# Substitutions in a nanobody against a Cytospora CipC-like protein

The target is a CipC-like antibiotic response protein from Cytospora, or possibly one domain of it. The site considered here is a helical surface that mixes charged and nonpolar residues.

Target sequence: MVFGFGESKDARDQVYDGQPHEGHTSHELIGSAAGFEAVRLWEKKQREEGKPVEHSTAKELIAAAAGFEVDKLIETKGLDFVDREKAKHQAKRQAEELYNQQYGEREQFHPDHEGPREFQGY

The binder is a 123-residue nanobody (VHH) with three binding loops, CDR1 to CDR3, on a supporting framework.

Starting sequence: QVQLVESGGGLAQAGGSLRLSCAASGRTSSIFGMAWFRQPPGKEREFVAAGKWNGDSTYYADSVKGRFTISRDNAKNTVYLQMNSLKPEDTAVYYCAAFVRISSTSDILNNYWGQGTQVTVSS

In silico complex, binder last:
Amino acid sequence: MVFGFGESKDARDQVYDGQPHEGHTSHELIGSAAGFEAVRLWEKKQREEGKPVEHSTAKELIAAAAGFEVDKLIETKGLDFVDREKAKHQAKRQAEELYNQQYGEREQFHPDHEGPREFQGY
Amino acid sequence: QVQLVESGGGLAQAGGSLRLSCAASGRTSSIFGMAWFRQPPGKEREFVAAGKWNGDSTYYADSVKGRFTISRDNAKNTVYLQMNSLKPEDTAVYYCAAFVRISSTSDILNNYWGQGTQVTVSS
């Protein structure tokens, strides 16, 4: 199941701002949080560099980044009980869906294009 | 703060093999993961493979799965892409990218790119 921006932002805030514990943490929660964060951080970097990026390149970079973000969460939050491969799969799907929702109707990612409201405030 | 230099490209016959290298220098302790991308002639850059810097986590594009292997030499700060069973459609400029963690903010994804190495696979 893939979330929209609001739900994945809530997942991100719950996971990154808290300490997830086994009774309330799933690979879907970790994956959705990681996916949101991967897109947020990726586009923050691209806006700082001021360069357009083709959709296929952007999505593949974001998917790779989402997988790495799951690794980071598991390692830094002590989440070895989470199924790492399922969390990575969820994170990649979540990140690609969020990217498509925001930028998919455009010709390519461009740093001047408006970003998601949910990325503001971080 | 991270410099990447690709090498090992060249000309290969279909069915042959090549090994690409990506040597990292500078602040390599901040690298969290490495990835390979390729840009075929006249086409958009596409993902090939990714691996965690200090672990067993790897991910491959479907088009190369089973033929390409990403690996790392811990002592040399070098990532490799072993390309077996090469096909003419593998012809591309291959780039490595480093994904880093910025310690002050826990931010990831400060991507660094190499300059690329050409791989040409003839029939």

All structures and effects here are computed, and none has been confirmed by experiment. Numbering runs sequentially along each chain, without an antibody scheme. Substitutions are always in the binder, and each mutant is compared with the template, the best design so far. The starting design has no reliable placement on the target, so its contacts are unknown.

## M34W

Problem: What happens when M34 in the binder's CDR1 becomes a bulky tryptophan?

Solution: Predicted affinity falls, and the placement stays uncertain. This position usually faces a nanobody's core, where a large ring may fit poorly.

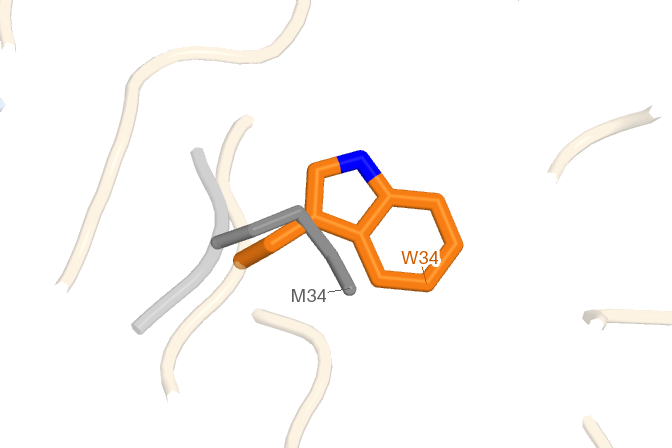
M34W is shown with the old side chain gray and the new one orange; target residues, blue in the close-ups, are too distant to appear here. In every panel, a dashed line is a polar contact in that particular model; the discussion ignores those that don't recur across predictions.

## G33E and G51M

Problem: Two glycines gain side chains, an acid in CDR1 and a methionine in CDR2. How does the mutant fare?

Solution: Computed binding goes down, with no dependable pose. Either side chain might crowd a spot that suits glycine.

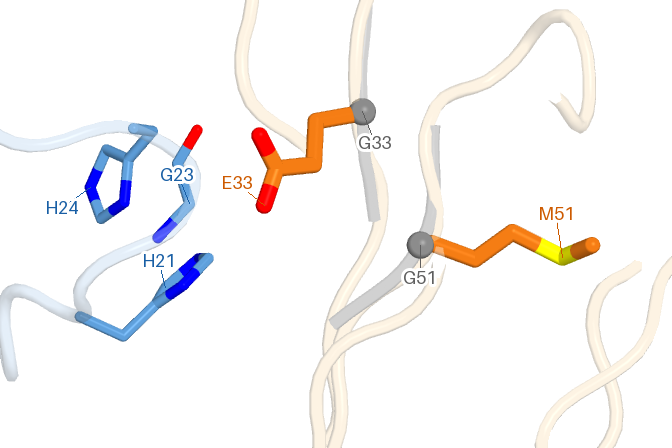
G33E and G51M are shown with target H21, G23 and H24, the old binder overlaid on the new pose.

## S57A, F99L, R101G and L109Y

Problem: CDR2 loses a hydroxyl at 57, while CDR3 loses its ring at 99 and charge at 101 and gains a ring at 109. What follows?

Solution: The set is predicted to diminish binding. No trustworthy contacts emerge to explain why.

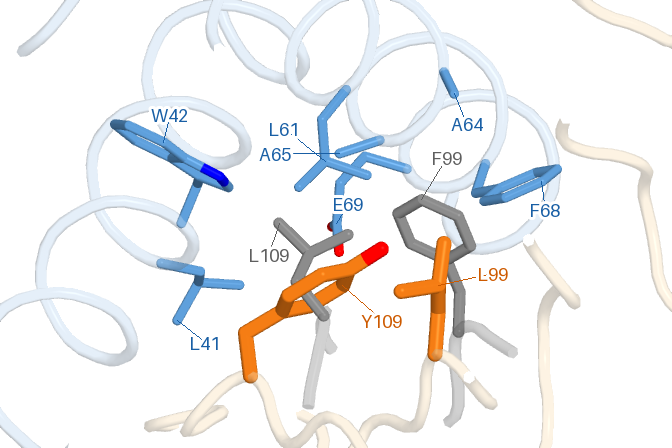
L109Y and F99L appear with target residues including L41, L61, A65 and F68.

## G33R

Problem: What does a long, positive arginine do in place of CDR1's G33?

Solution: Predicted affinity drops, and the pose is unresolved. Both charges have now fared poorly here, so size may matter more than charge.

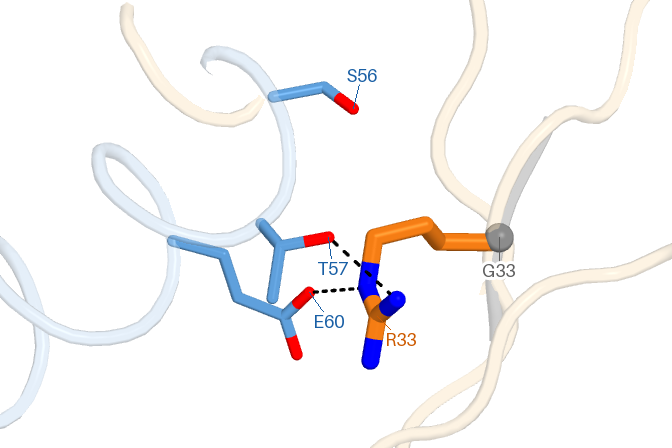
G33R is shown with target S56, T57 and E60, the old binder overlaid on the new pose.

## F32I and S57D

Problem: CDR1 trades a ring for a branched chain, and CDR2 gains an acid. Does computed binding move?

Solution: It stays about level, and the template is kept. With neither design firmly placed, this says little about what these positions tolerate.

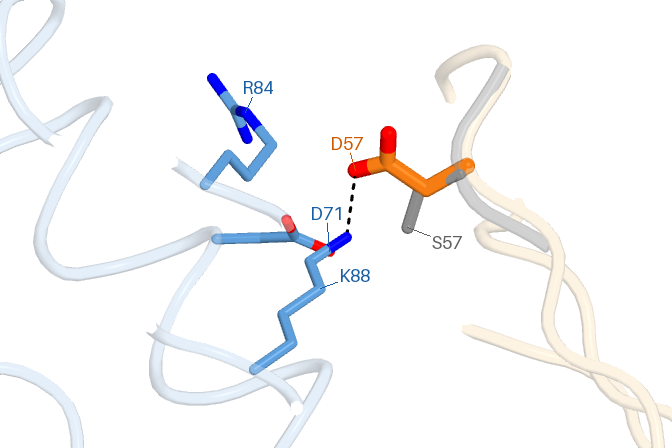
S57D is drawn with target D71, R84 and K88.

## F32W, K52D, Y59F and F99Y

Problem: What comes of swapping an aromatic residue in each loop while reversing the charge at CDR2 position 52?

Solution: Computed binding goes down. The mutant finds no convincing position, and the four effects cannot be separated.

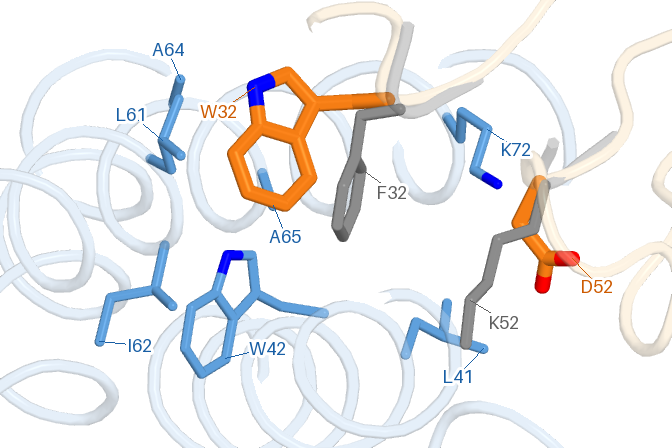
F32W and K52D appear with target residues including L41, W42, L61 and K72, the old binder overlaid on the new pose.

## S57R and D107W

Problem: A CDR2 serine becomes arginine, and a CDR3 acid becomes tryptophan. How does this larger, more positive pair perform?

Solution: It is predicted to diminish binding. The pose is too uncertain to implicate either bulk or charge.

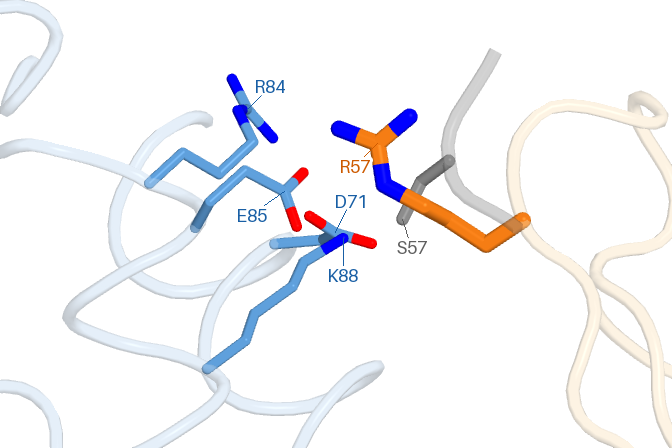
S57R is drawn with target D71, R84, E85 and K88.

## G33L

Problem: How does uncharged leucine compare with glycine at position 33 of CDR1?

Solution: Predicted affinity falls, again without a settled pose. Acidic, basic and nonpolar replacements all appear in poorer mutants, suggesting a need for glycine's small size or flexibility.

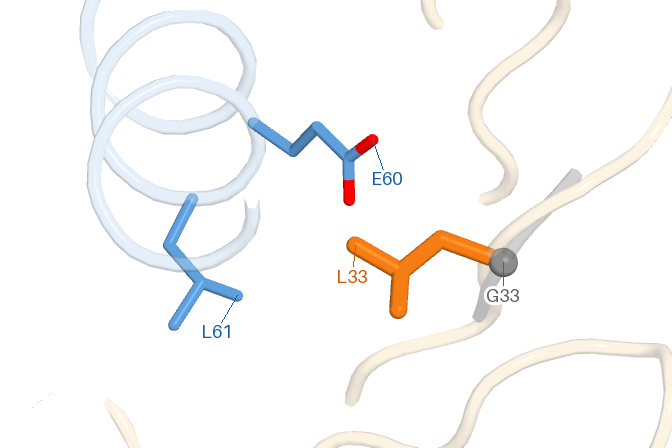
G33L is shown with target E60 and L61, the old binder overlaid on the new pose.

## F32K, S57R, D107N and N110L

Problem: CDR1 and CDR2 each gain a positive charge, while CDR3 loses an acid and gains a leucine. What is the effect?

Solution: Computed binding declines. The target's many lysines might repel the added charge, but no reliable contacts support that guess.

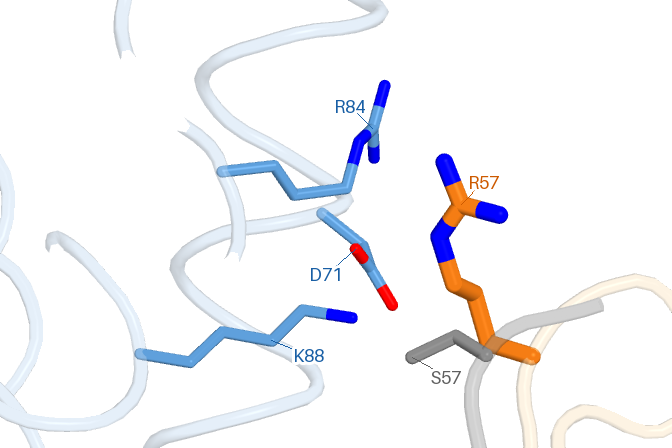
S57R appears with target D71, R84 and K88.

## M34L and K52Y

Problem: What if a conservative swap in CDR1 accompanies an aromatic replacement for CDR2's K52?

Solution: The pair is predicted to diminish binding. The placement remains doubtful and offers no explanation.

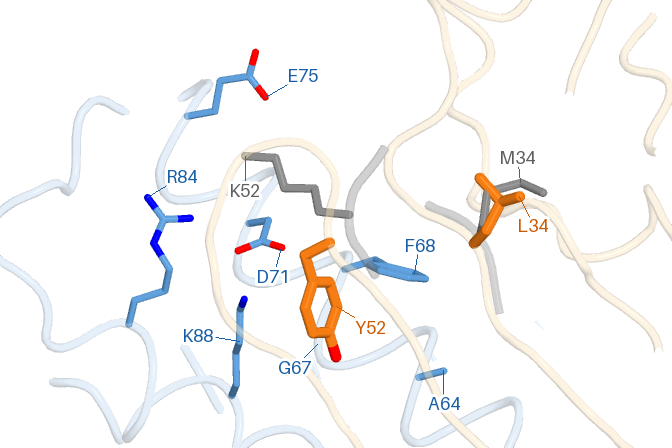
K52Y and M34L are shown with target residues including F68, D71, E75 and R84.

## F99I, D107E, I108V and L109D

Problem: Within CDR3, two nonpolar residues shrink, an acid lengthens and a leucine turns acidic. Where does predicted affinity go?

Solution: It falls. Losing nonpolar surface could be costly, though the mutant has no secure pose in which to check this.

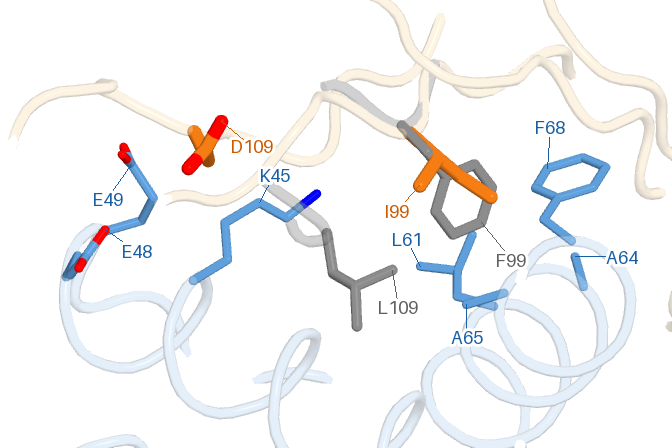
L109D and F99I appear with target residues including K45, L61 and F68, the old binder overlaid on the new pose.

## F32S, S57K, D107S and I108V

Problem: What results from trimming three side chains in CDR1 and CDR3 and adding a lysine to CDR2?

Solution: Computed binding goes down. The binder's position is still ambiguous, leaving the cause open.

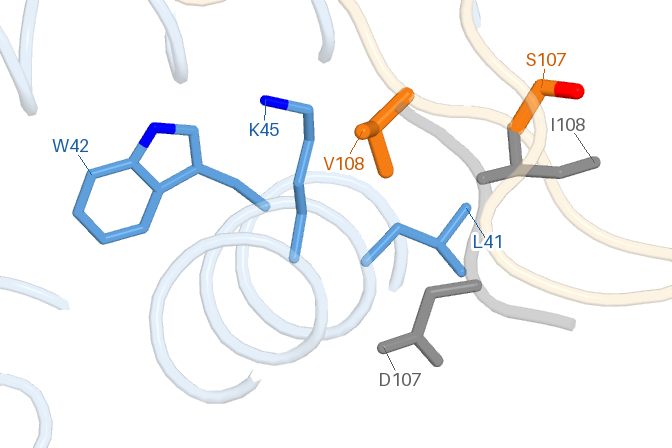
I108V and D107S are shown with target L41, W42 and K45, the old binder overlaid on the new pose.

## M34D, A50M, S57G and Y59F

Problem: CDR1 takes an acid at 34, while CDR2 grows at 50 and loses hydroxyls at 57 and 59. How does this mutant compare?

Solution: Predicted affinity is lower, with no credible pose. Burying a charge at 34 could unsettle the fold, but that substitution is not tested alone.

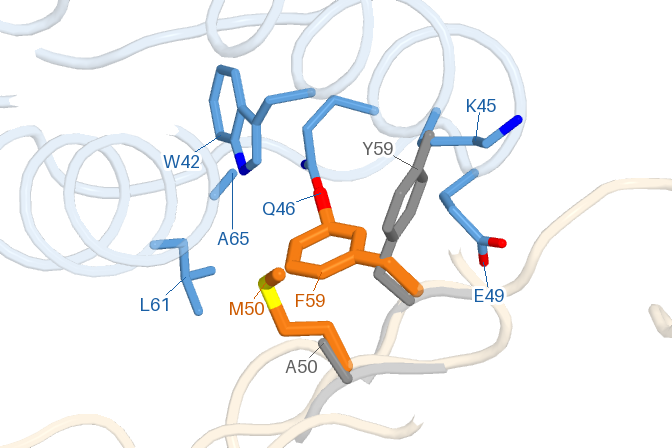
Y59F and A50M appear with target residues including W42, K45 and L61, the old binder overlaid on the new pose.

## N110F

Problem: What happens when the small, polar N110 of CDR3 becomes phenylalanine?

Solution: This substitution is predicted to boost binding, and the mutant becomes the template. A defined pose emerges, with binder F110 resting against target K45. A ring can lie along a lysine's hydrocarbon stem, which may help settle the loop.

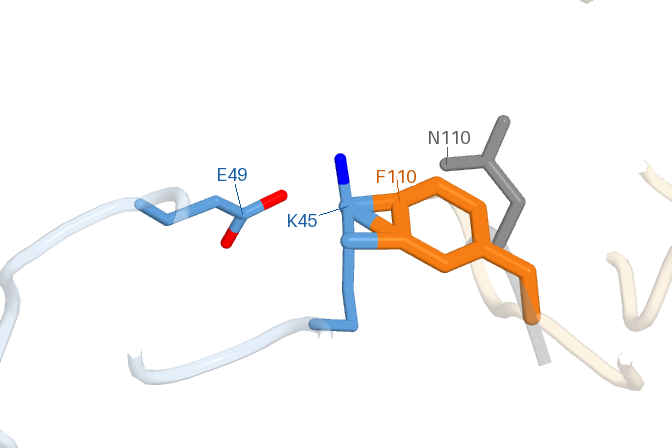
N110F is drawn with target K45 and E49.

## K52H and Y59N

Problem: In the template's CDR2, K52 lies against target F68 and D71 and forms a salt bridge with E75, while Y59 leans on target K92. What do histidine and asparagine do here?

Solution: Computed binding goes down, so the template stands. The mutant loses the defined pose. Histidine is shorter than lysine and mostly neutral, so it probably cannot keep the salt bridge, and asparagine offers less packing surface than tyrosine. Either loss could be responsible.

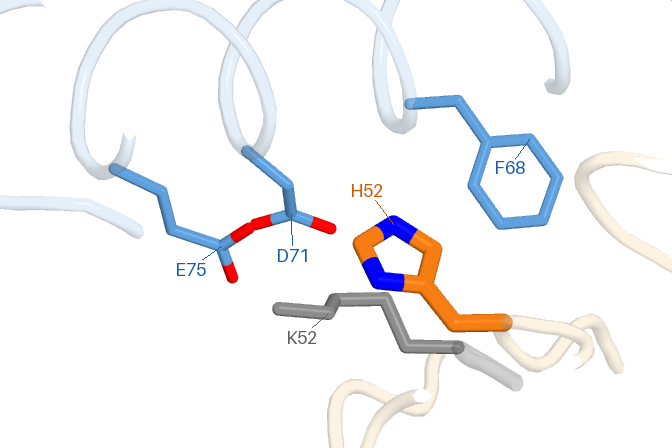
K52H is shown with target F68, D71 and E75.

## Y59L, R101P, L109F and N111Q

Problem: CDR2's Y59 contacts target K92. In CDR3, R101 has no lasting contact, L109 grazes target L41 and A65, and N111 brushes target W42, Q46 and L61. What follows when all four change?

Solution: Predicted affinity rises sharply, and all four substitutions pass into the template. Binder L59 lies against target K88 as well as K92. F109 meets target F68 and makes a backbone hydrogen bond to K45, while Q111 settles on target L61. P101 has no steady partner, but may stiffen the loop.

The wider interface shifts too. Binder R45 gains packing and a salt bridge with target E60, and binder F47 reaches target A63. Three contacts disappear: binder F37 with target L61, binder K52 with target F68, and binder F99 with target A65. The gain probably reflects a better overall seating, and no single substitution can claim it.

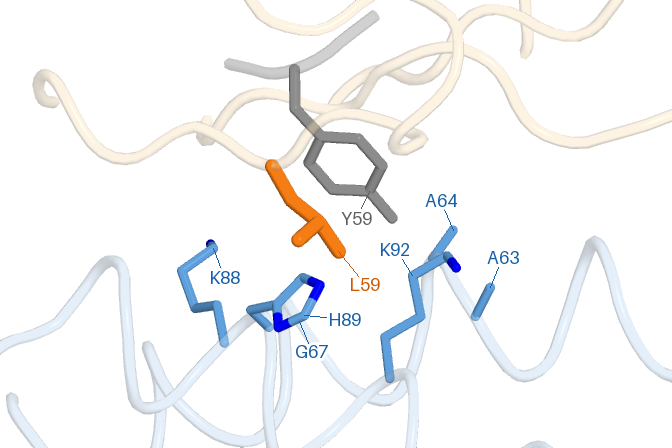
Y59L appears with target A63, A64, G67, K88, H89 and K92.

## S104P and F110N

Problem: In CDR3, S104 has no steady target contact, and F110 now only skims target K45. What do a proline and a return to asparagine bring?

Solution: Computed binding goes up, and both substitutions are kept. Binder N110 hydrogen-bonds to target K45, and binder D107 gains packing against target E69 and K72. Binder K52 also comes near target R84, a like charge. P104 makes no lasting contact and may act through loop shape.

Phenylalanine is favored at 110 in the starting loop, yet asparagine may suit the remodelled one, where the ring has little to touch. The proline could also account for the gain.

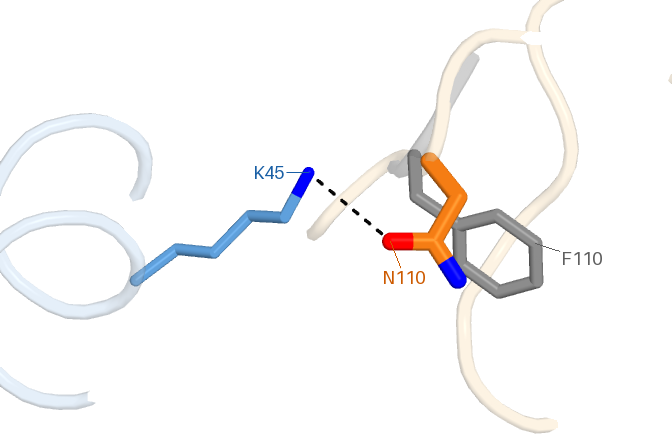
F110N is drawn with target K45.

## What the target wants from a binder

The best design overall carries Y59L, R101P, S104P, L109F and N111Q, with position 110 back at its original asparagine. Its predicted affinity is far above that of the start, and its interface is modelled with confidence.

Final sequence: QVQLVESGGGLAQAGGSLRLSCAASGRTSSIFGMAWFRQPPGKEREFVAAGKWNGDSTLYADSVKGRFTISRDNAKNTVYLQMNSLKPEDTAVYYCAAFVPISPTSDIFNQYWGQGTQVTVSS

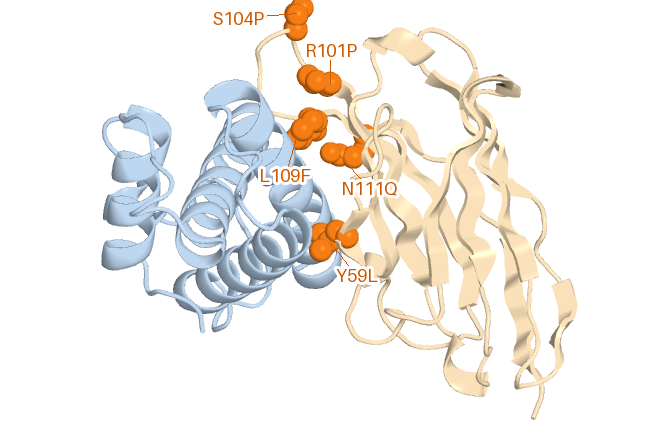
The final complex shows the target in pale blue, the binder in pale orange and the side chains that differ from the start as orange spheres.

The predictions favor a nonpolar, largely aromatic centre. Binder F32, A50, F99 and F109 gather around target F68, and binder F47 covers target A63 and A64. Binder Q111 and W113 rest on target L61, binder I108 meets target L41, and binder L59 lies along target K88 and K92.

Around this centre, they favor matched charges and hydrogen bonds. Binder R45, in the framework, pairs with target E60, binder K52 with target E75, and binder D107 with target K72. Binder S57 hydrogen-bonds to target D71 and K88, while binder N110 and the F109 backbone hold target K45. Prolines at binder positions 101 and 104 may support the loop's shape. Most of these roles are read from the modelled complex and are not tested singly.

The predictions argue against replacing binder G33 or putting tryptophan at 34, though that evidence comes from uncertain poses. They also discourage giving up the lysine at 52 together with a packing side chain at 59. Extra charge calls for care, since binder K52 already lies near target R84 and binder D107 near target E69.